The starting design is a 67-residue minibinder set against a DUF1795 domain-containing protein from Mangrovibacter. Nothing here is measured experimentally: all structures and binding effects are computed predictions.

Target sequence: MKKSTRSEQATEAFTFSVSRSAASIDDKLHDVAASMIRELEESLADFRLNSFEIIDVDGLPAAELFYEFKSDNTPVHQKQTVLLLDDPVMGKKKVCYIGTCVGGYSESDIEQYRKMIRGIRFQHGK

Starting binder sequence: MRIRIEREPVIIDGELYALFTIYEDGEELLVLAPLPPEEIGDLEGVFRRNRRSIRIILENWRIQRRR

The binder's third strand pairs with a target strand, Leu30 and Leu32 forming backbone hydrogen bonds to the target's Val18 and Phe16. Its helix lies across the target's sheet, with Ile56 against Phe69, Ser71 and Val76, and Asn60 and Gln64 hydrogen-bonded to Gln78 and Gln80. Each variant edits the binder and is compared with the template, the best design so far.

Suppose p.Val31Ile is introduced. What happens to binding? Predicted binding stays put. In the third strand, Val31 only grazes the target's Thr15, Phe16 and Ser17, and isoleucine grazes just the last two. Both are branched residues suited to a strand, and the extra carbon finds no real packing. The template keeps valine.

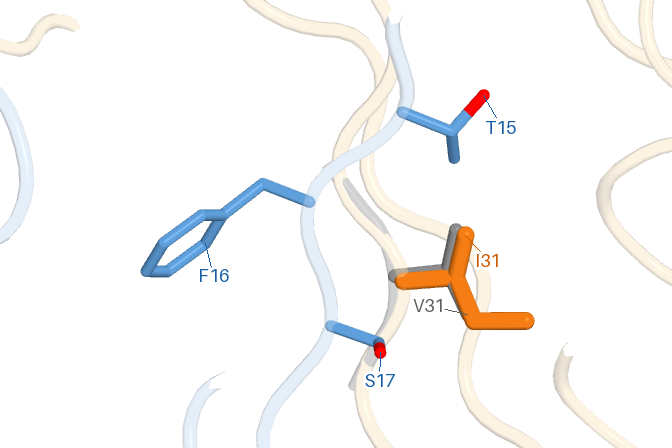
The p.Val31Ile edit near target Thr15, Phe16 and Ser17, with the old side chain gray, the new one orange and target residues blue. These views use one predicted model apiece and draw its polar contacts as dashes; the text counts only contacts that most of the models share.

Which direction does binding move with p.Arg67Lys? Nowhere; the prediction stays flat. The binder's terminal arginine lies against the target's Glu39 and forms a salt bridge with it. Lysine keeps the charge but merely brushes Glu39 and Ala22, so this bridge appears to contribute little. Arginine stays.

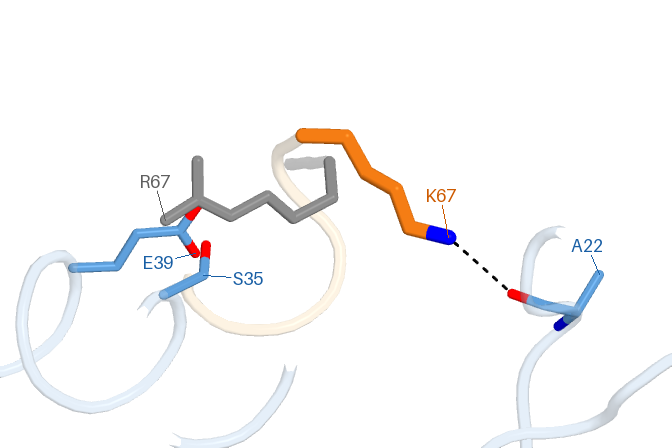
The p.Arg67Lys edit with target Ala22, Ser35 and Glu39.

What consequence does p.Ile63His have for binding to the target? Essentially none is predicted. Late in the binder's helix, Ile63 rests on the target's Glu39, Ser43 and Leu44, while the more polar histidine rests on Ser43 alone. That patch seems not to depend on a hydrophobic partner. The template is unchanged.

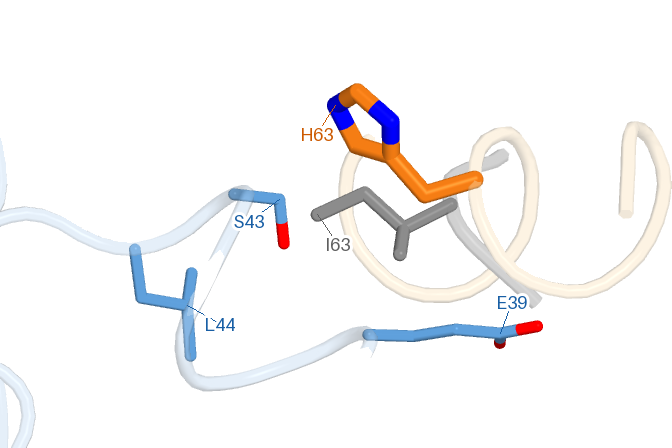
The p.Ile63His edit with target Glu39, Ser43 and Leu44.

Is the variant combining p.Met1Gly and p.Arg2His a stronger binder, a weaker one, or no different? Stronger, by prediction. Both positions lie in the binder's opening loop, and neither holds a lasting contact with the target before or after. The contacts do not explain the gain, and neither edit can be credited separately. Both enter the template.

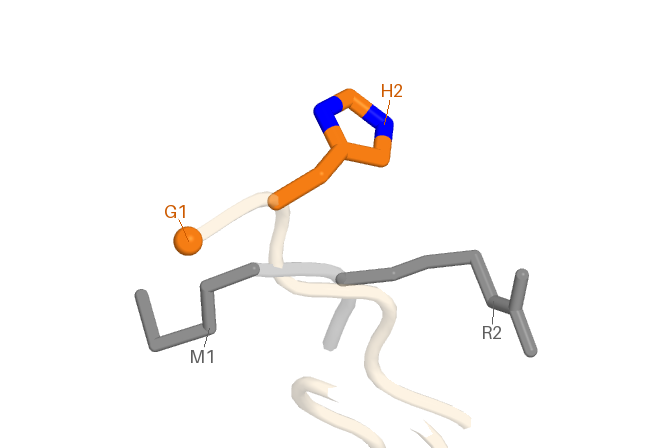
The p.Met1Gly and p.Arg2His edits, with the old binder laid onto the new pose and no target residue near enough to draw.

Tighter or looser binding after p.Leu30Pro with p.Ser53Thr? Far looser, the prediction says. In the helix, Ser53 only skims the target in this template, whereas threonine hydrogen-bonds to the target's Glu12 and packs against Thr15 and Thr100. Position 30 retains a backbone bond to Val18, but proline lacks an amide hydrogen and fits poorly in strands. A strained pairing strand is plausible, although the threonine could also be responsible. Both edits are dropped.

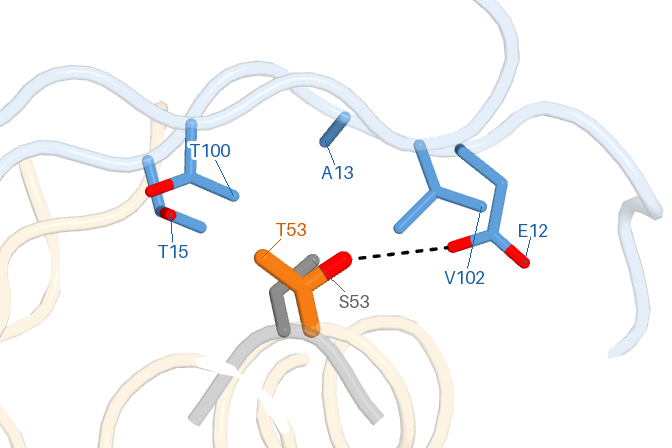
The p.Ser53Thr edit with target Glu12, Ala13, Thr15, Thr100 and Val102.

Is the p.Leu30Ala variant an improvement or a regression over the template? A predicted regression. The backbone bond to the target's Val18 survives, and the binder's Pro34 and Arg52 even gain packing against Ala13 and Thr74, so the contacts do not account for the loss. Leucine may support the binder's own fold or hold its strand in position better than small alanine does. It is retained.

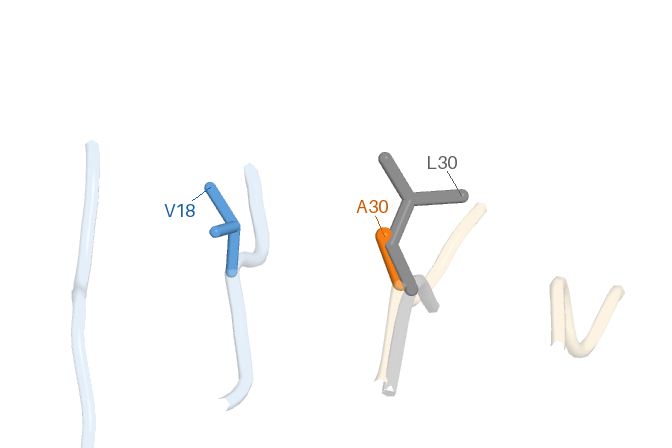
The p.Leu30Ala edit beside target Val18.

Suppose p.Leu29Tyr and p.Ser53Leu are introduced together. What happens to binding? Predicted binding falls sharply. Both original residues touch the target only lightly. On the pairing strand, tyrosine now hydrogen-bonds to the target's Ser17 and packs against it, Val18, Ser19 and Ile98; on the helix, leucine meets Val102. More contact need not mean a better fit: the added bulk may crowd the interface, though the blame cannot be divided. Neither edit is kept.

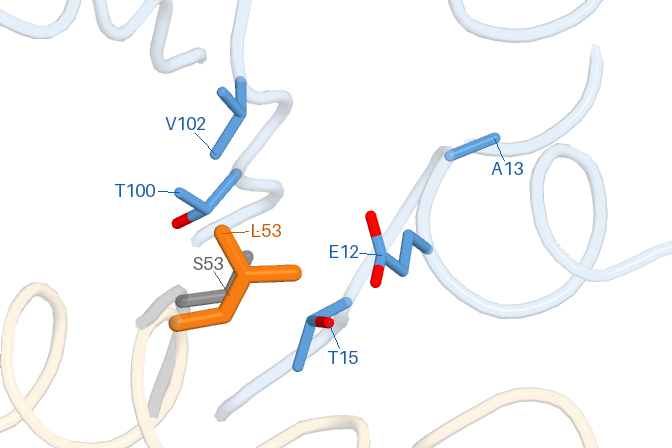
The p.Ser53Leu edit with target Glu12, Ala13, Thr15, Thr100 and Val102.

Which direction does binding move with p.Ile56Met? Steeply downward, as modelled. Methionine occupies the same patch as isoleucine, against the target's Phe69, Ser71 and Val76, and the binder's Asn60 gains a hydrogen bond to Tyr67 and packing on Ile98. Since the partners at position 56 are unchanged, shape is the likely issue: a compact, branched side chain may fill this largely hydrophobic site better than a long, flexible one. Ile56 stays.

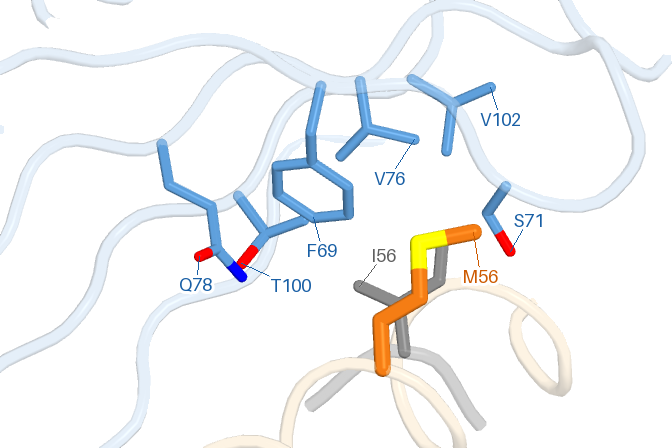
The p.Ile56Met edit with target Phe69, Ser71, Val76 and their neighbours.

What consequence does p.Ile57Val have for binding? It is predicted to become stronger. Isoleucine at this helix position presses on the target's Ser17 and Thr100. Valine, one carbon smaller, makes only glancing contact with those residues, Gln78 and Ile98, while the binder's Ser53 gains a hydrogen bond to Thr15. Trimming the side chain may let the helix settle more comfortably on the sheet. Val57 joins the template.

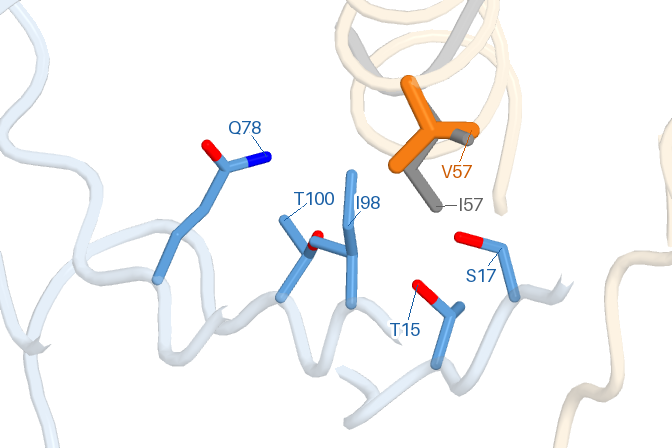
The p.Ile57Val edit with target Thr15, Ser17, Gln78, Ile98 and Thr100.

Where does p.Asn60Gln belong: stronger binder, weaker binder, or no change? Among the predicted stronger binders. Both amides hydrogen-bond from the binder's helix to the target's Gln78. Glutamine is longer by a methylene group and may reach the same partner with better geometry, although no new contact confirms this. Gln60 is carried forward.

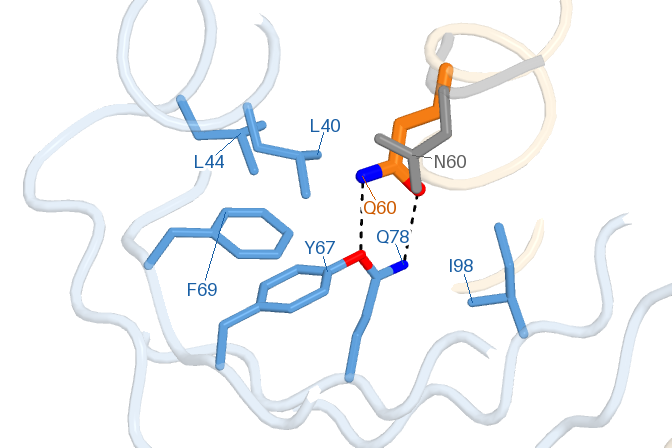
The p.Asn60Gln edit with target Tyr67, Phe69, Gln78 and nearby residues.

Tighter or looser binding after p.Tyr17Arg? Neither, really, in the prediction. From the binder's second strand, tyrosine hydrogen-bonds to Gln112 and leans on Met116, both helical residues of the target. Arginine does both jobs, presumably using its polar tip for the bond and its hydrocarbon stem for packing. The template keeps tyrosine.

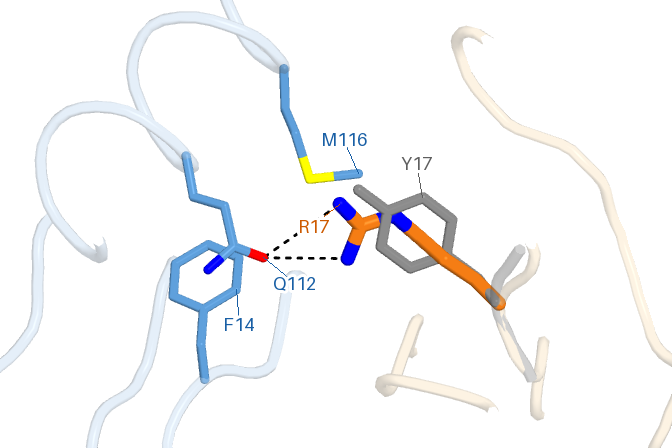
The p.Tyr17Arg edit with target Phe14, Gln112 and Met116.

Is the variant with p.Tyr17Phe and p.Glu28Asn an improvement or a regression? Neither; it is predicted to perform on par. Phenylalanine still leans on the target's Met116 but has no hydroxyl for Gln112. In the third strand, position 28 trades faint contact with Val18 and Ser19 for faint contact with Arg20. The binder's Pro34 also loses Ala13, and Arg67 loses Glu39. The Gln112 bond thus looks dispensable, at least in this combination. Neither edit is adopted.

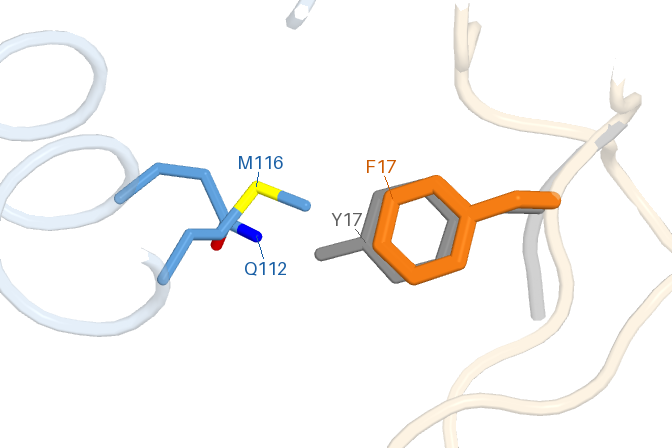
The p.Tyr17Phe edit with target Gln112 and Met116.

Suppose p.Glu38Asp is introduced. What happens to binding? It is expected to hold steady. This binder loop position has no persistent contact with the target in either form, and shortening the side chain preserves its negative charge. Glu38 remains.

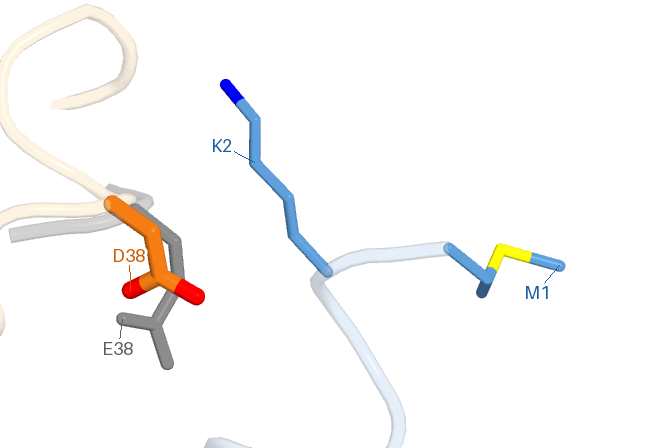
The p.Glu38Asp edit with target Met1 and Lys2.

Which direction does binding move with p.Asn50Ala plus p.Gln64Glu? Predicted binding stays level. Both edits lie on the binder's helix. Alanine gives up asparagine's packing against the target's Thr15, though the binder's Val31 now packs there. Glutamate exchanges the hydrogen bond to the target's Gln80 for a salt bridge with Lys94, but also sits near the like-charged Glu39. Gains and losses may cancel, and the template stands.

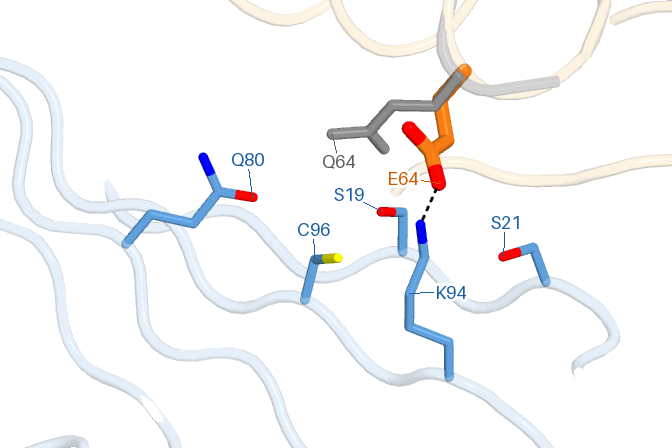
The p.Gln64Glu edit with target Gln80, Lys94, Cys96 and nearby serines.

What consequence does p.Glu27Tyr have for binding? No appreciable change is predicted. In the third strand, Glu27 only brushes the target's Arg20, with no salt bridge despite their opposite charges. Tyrosine finds no stable contact at all, so little is lost or gained. Glutamate stays.

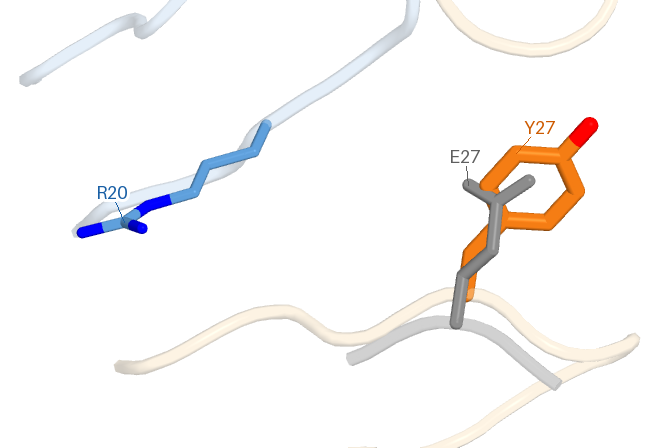
The p.Glu27Tyr edit near target Arg20.

Does p.Leu30Ile with p.Ala33Phe give a stronger binder, a weaker binder, or no change? A much weaker binder, by prediction. Ile30 keeps the backbone bond to the target's Val18. Further along the strand, phenylalanine packs against Thr15, which alanine only skimmed. Meanwhile the binder's Asn50 and Ser53 lose their contacts with Thr15, and Pro34 loses Ala13. The ring may displace the helix from Thr15, but replacing Leu30 could contribute too. Both edits are discarded.

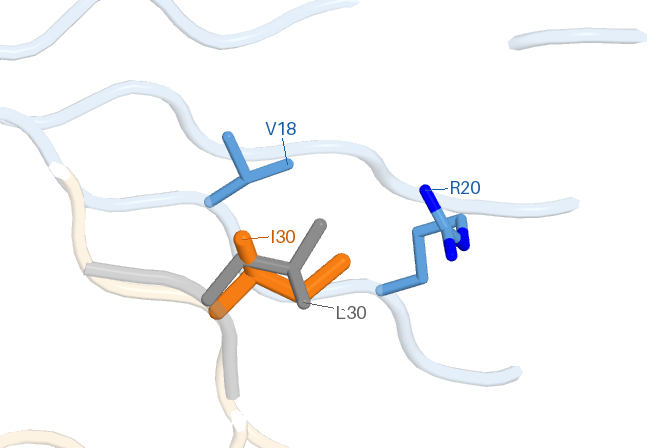
The p.Leu30Ile edit with target Val18 and Arg20.

Tighter or looser binding after p.Glu28Gln? Neither, as computed. With or without its charge, this strand residue only grazes the target's Val18 and Ser19. The binder's Pro34 again loses its packing on Ala13, at no evident cost. The template keeps Glu28.

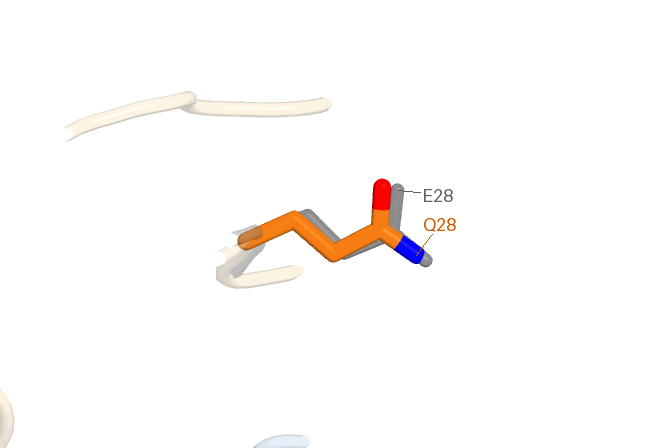
The p.Glu28Gln edit, with no target residue close enough to draw.

The best design overall carries p.Met1Gly, p.Arg2His, p.Ile57Val and p.Asn60Gln. It is predicted to bind far better than the starting design, and its interface is modelled with confidence.

Final binder sequence: GHIRIEREPVIIDGELYALFTIYEDGEELLVLAPLPPEEIGDLEGVFRRNRRSIRIVLEQWRIQRRR

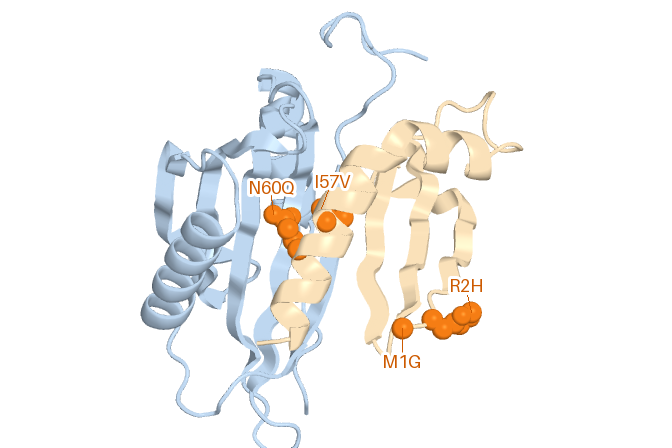
The final complex, with the target pale blue, the binder pale orange and side chains that differ from the start as orange spheres.

For this target, the predictions favor a binder that pairs a strand with the target's Phe16 and Val18 and lays a closely fitted helix across the sheet. Binder Leu30 and Leu32 supply the pairing, and every variant replacing Leu30 fares worse, although only alanine is tested alone. On the helix, the preferred residues are branched isoleucine at 56 against the target's Phe69, Ser71 and Val76, the smaller valine at 57, and glutamine at 60 reaching Gln78. Serine at 53 hydrogen-bonds to Thr15, and Arg55 forms a salt bridge with Asp72, though that bridge is never tested.

The predictions are more tolerant at binder positions 17, 27, 28, 31, 38, 63 and 67, and favor the Gly1 and His2 pair for reasons the contacts leave open. They argue against methionine at 56 and, less certainly because those edits come in pairs, against proline in the pairing strand or extra bulk at 29, 33 and 53. Near the target's Thr15 and Ser17, they favor modest side chains that fit over larger ones that simply touch more.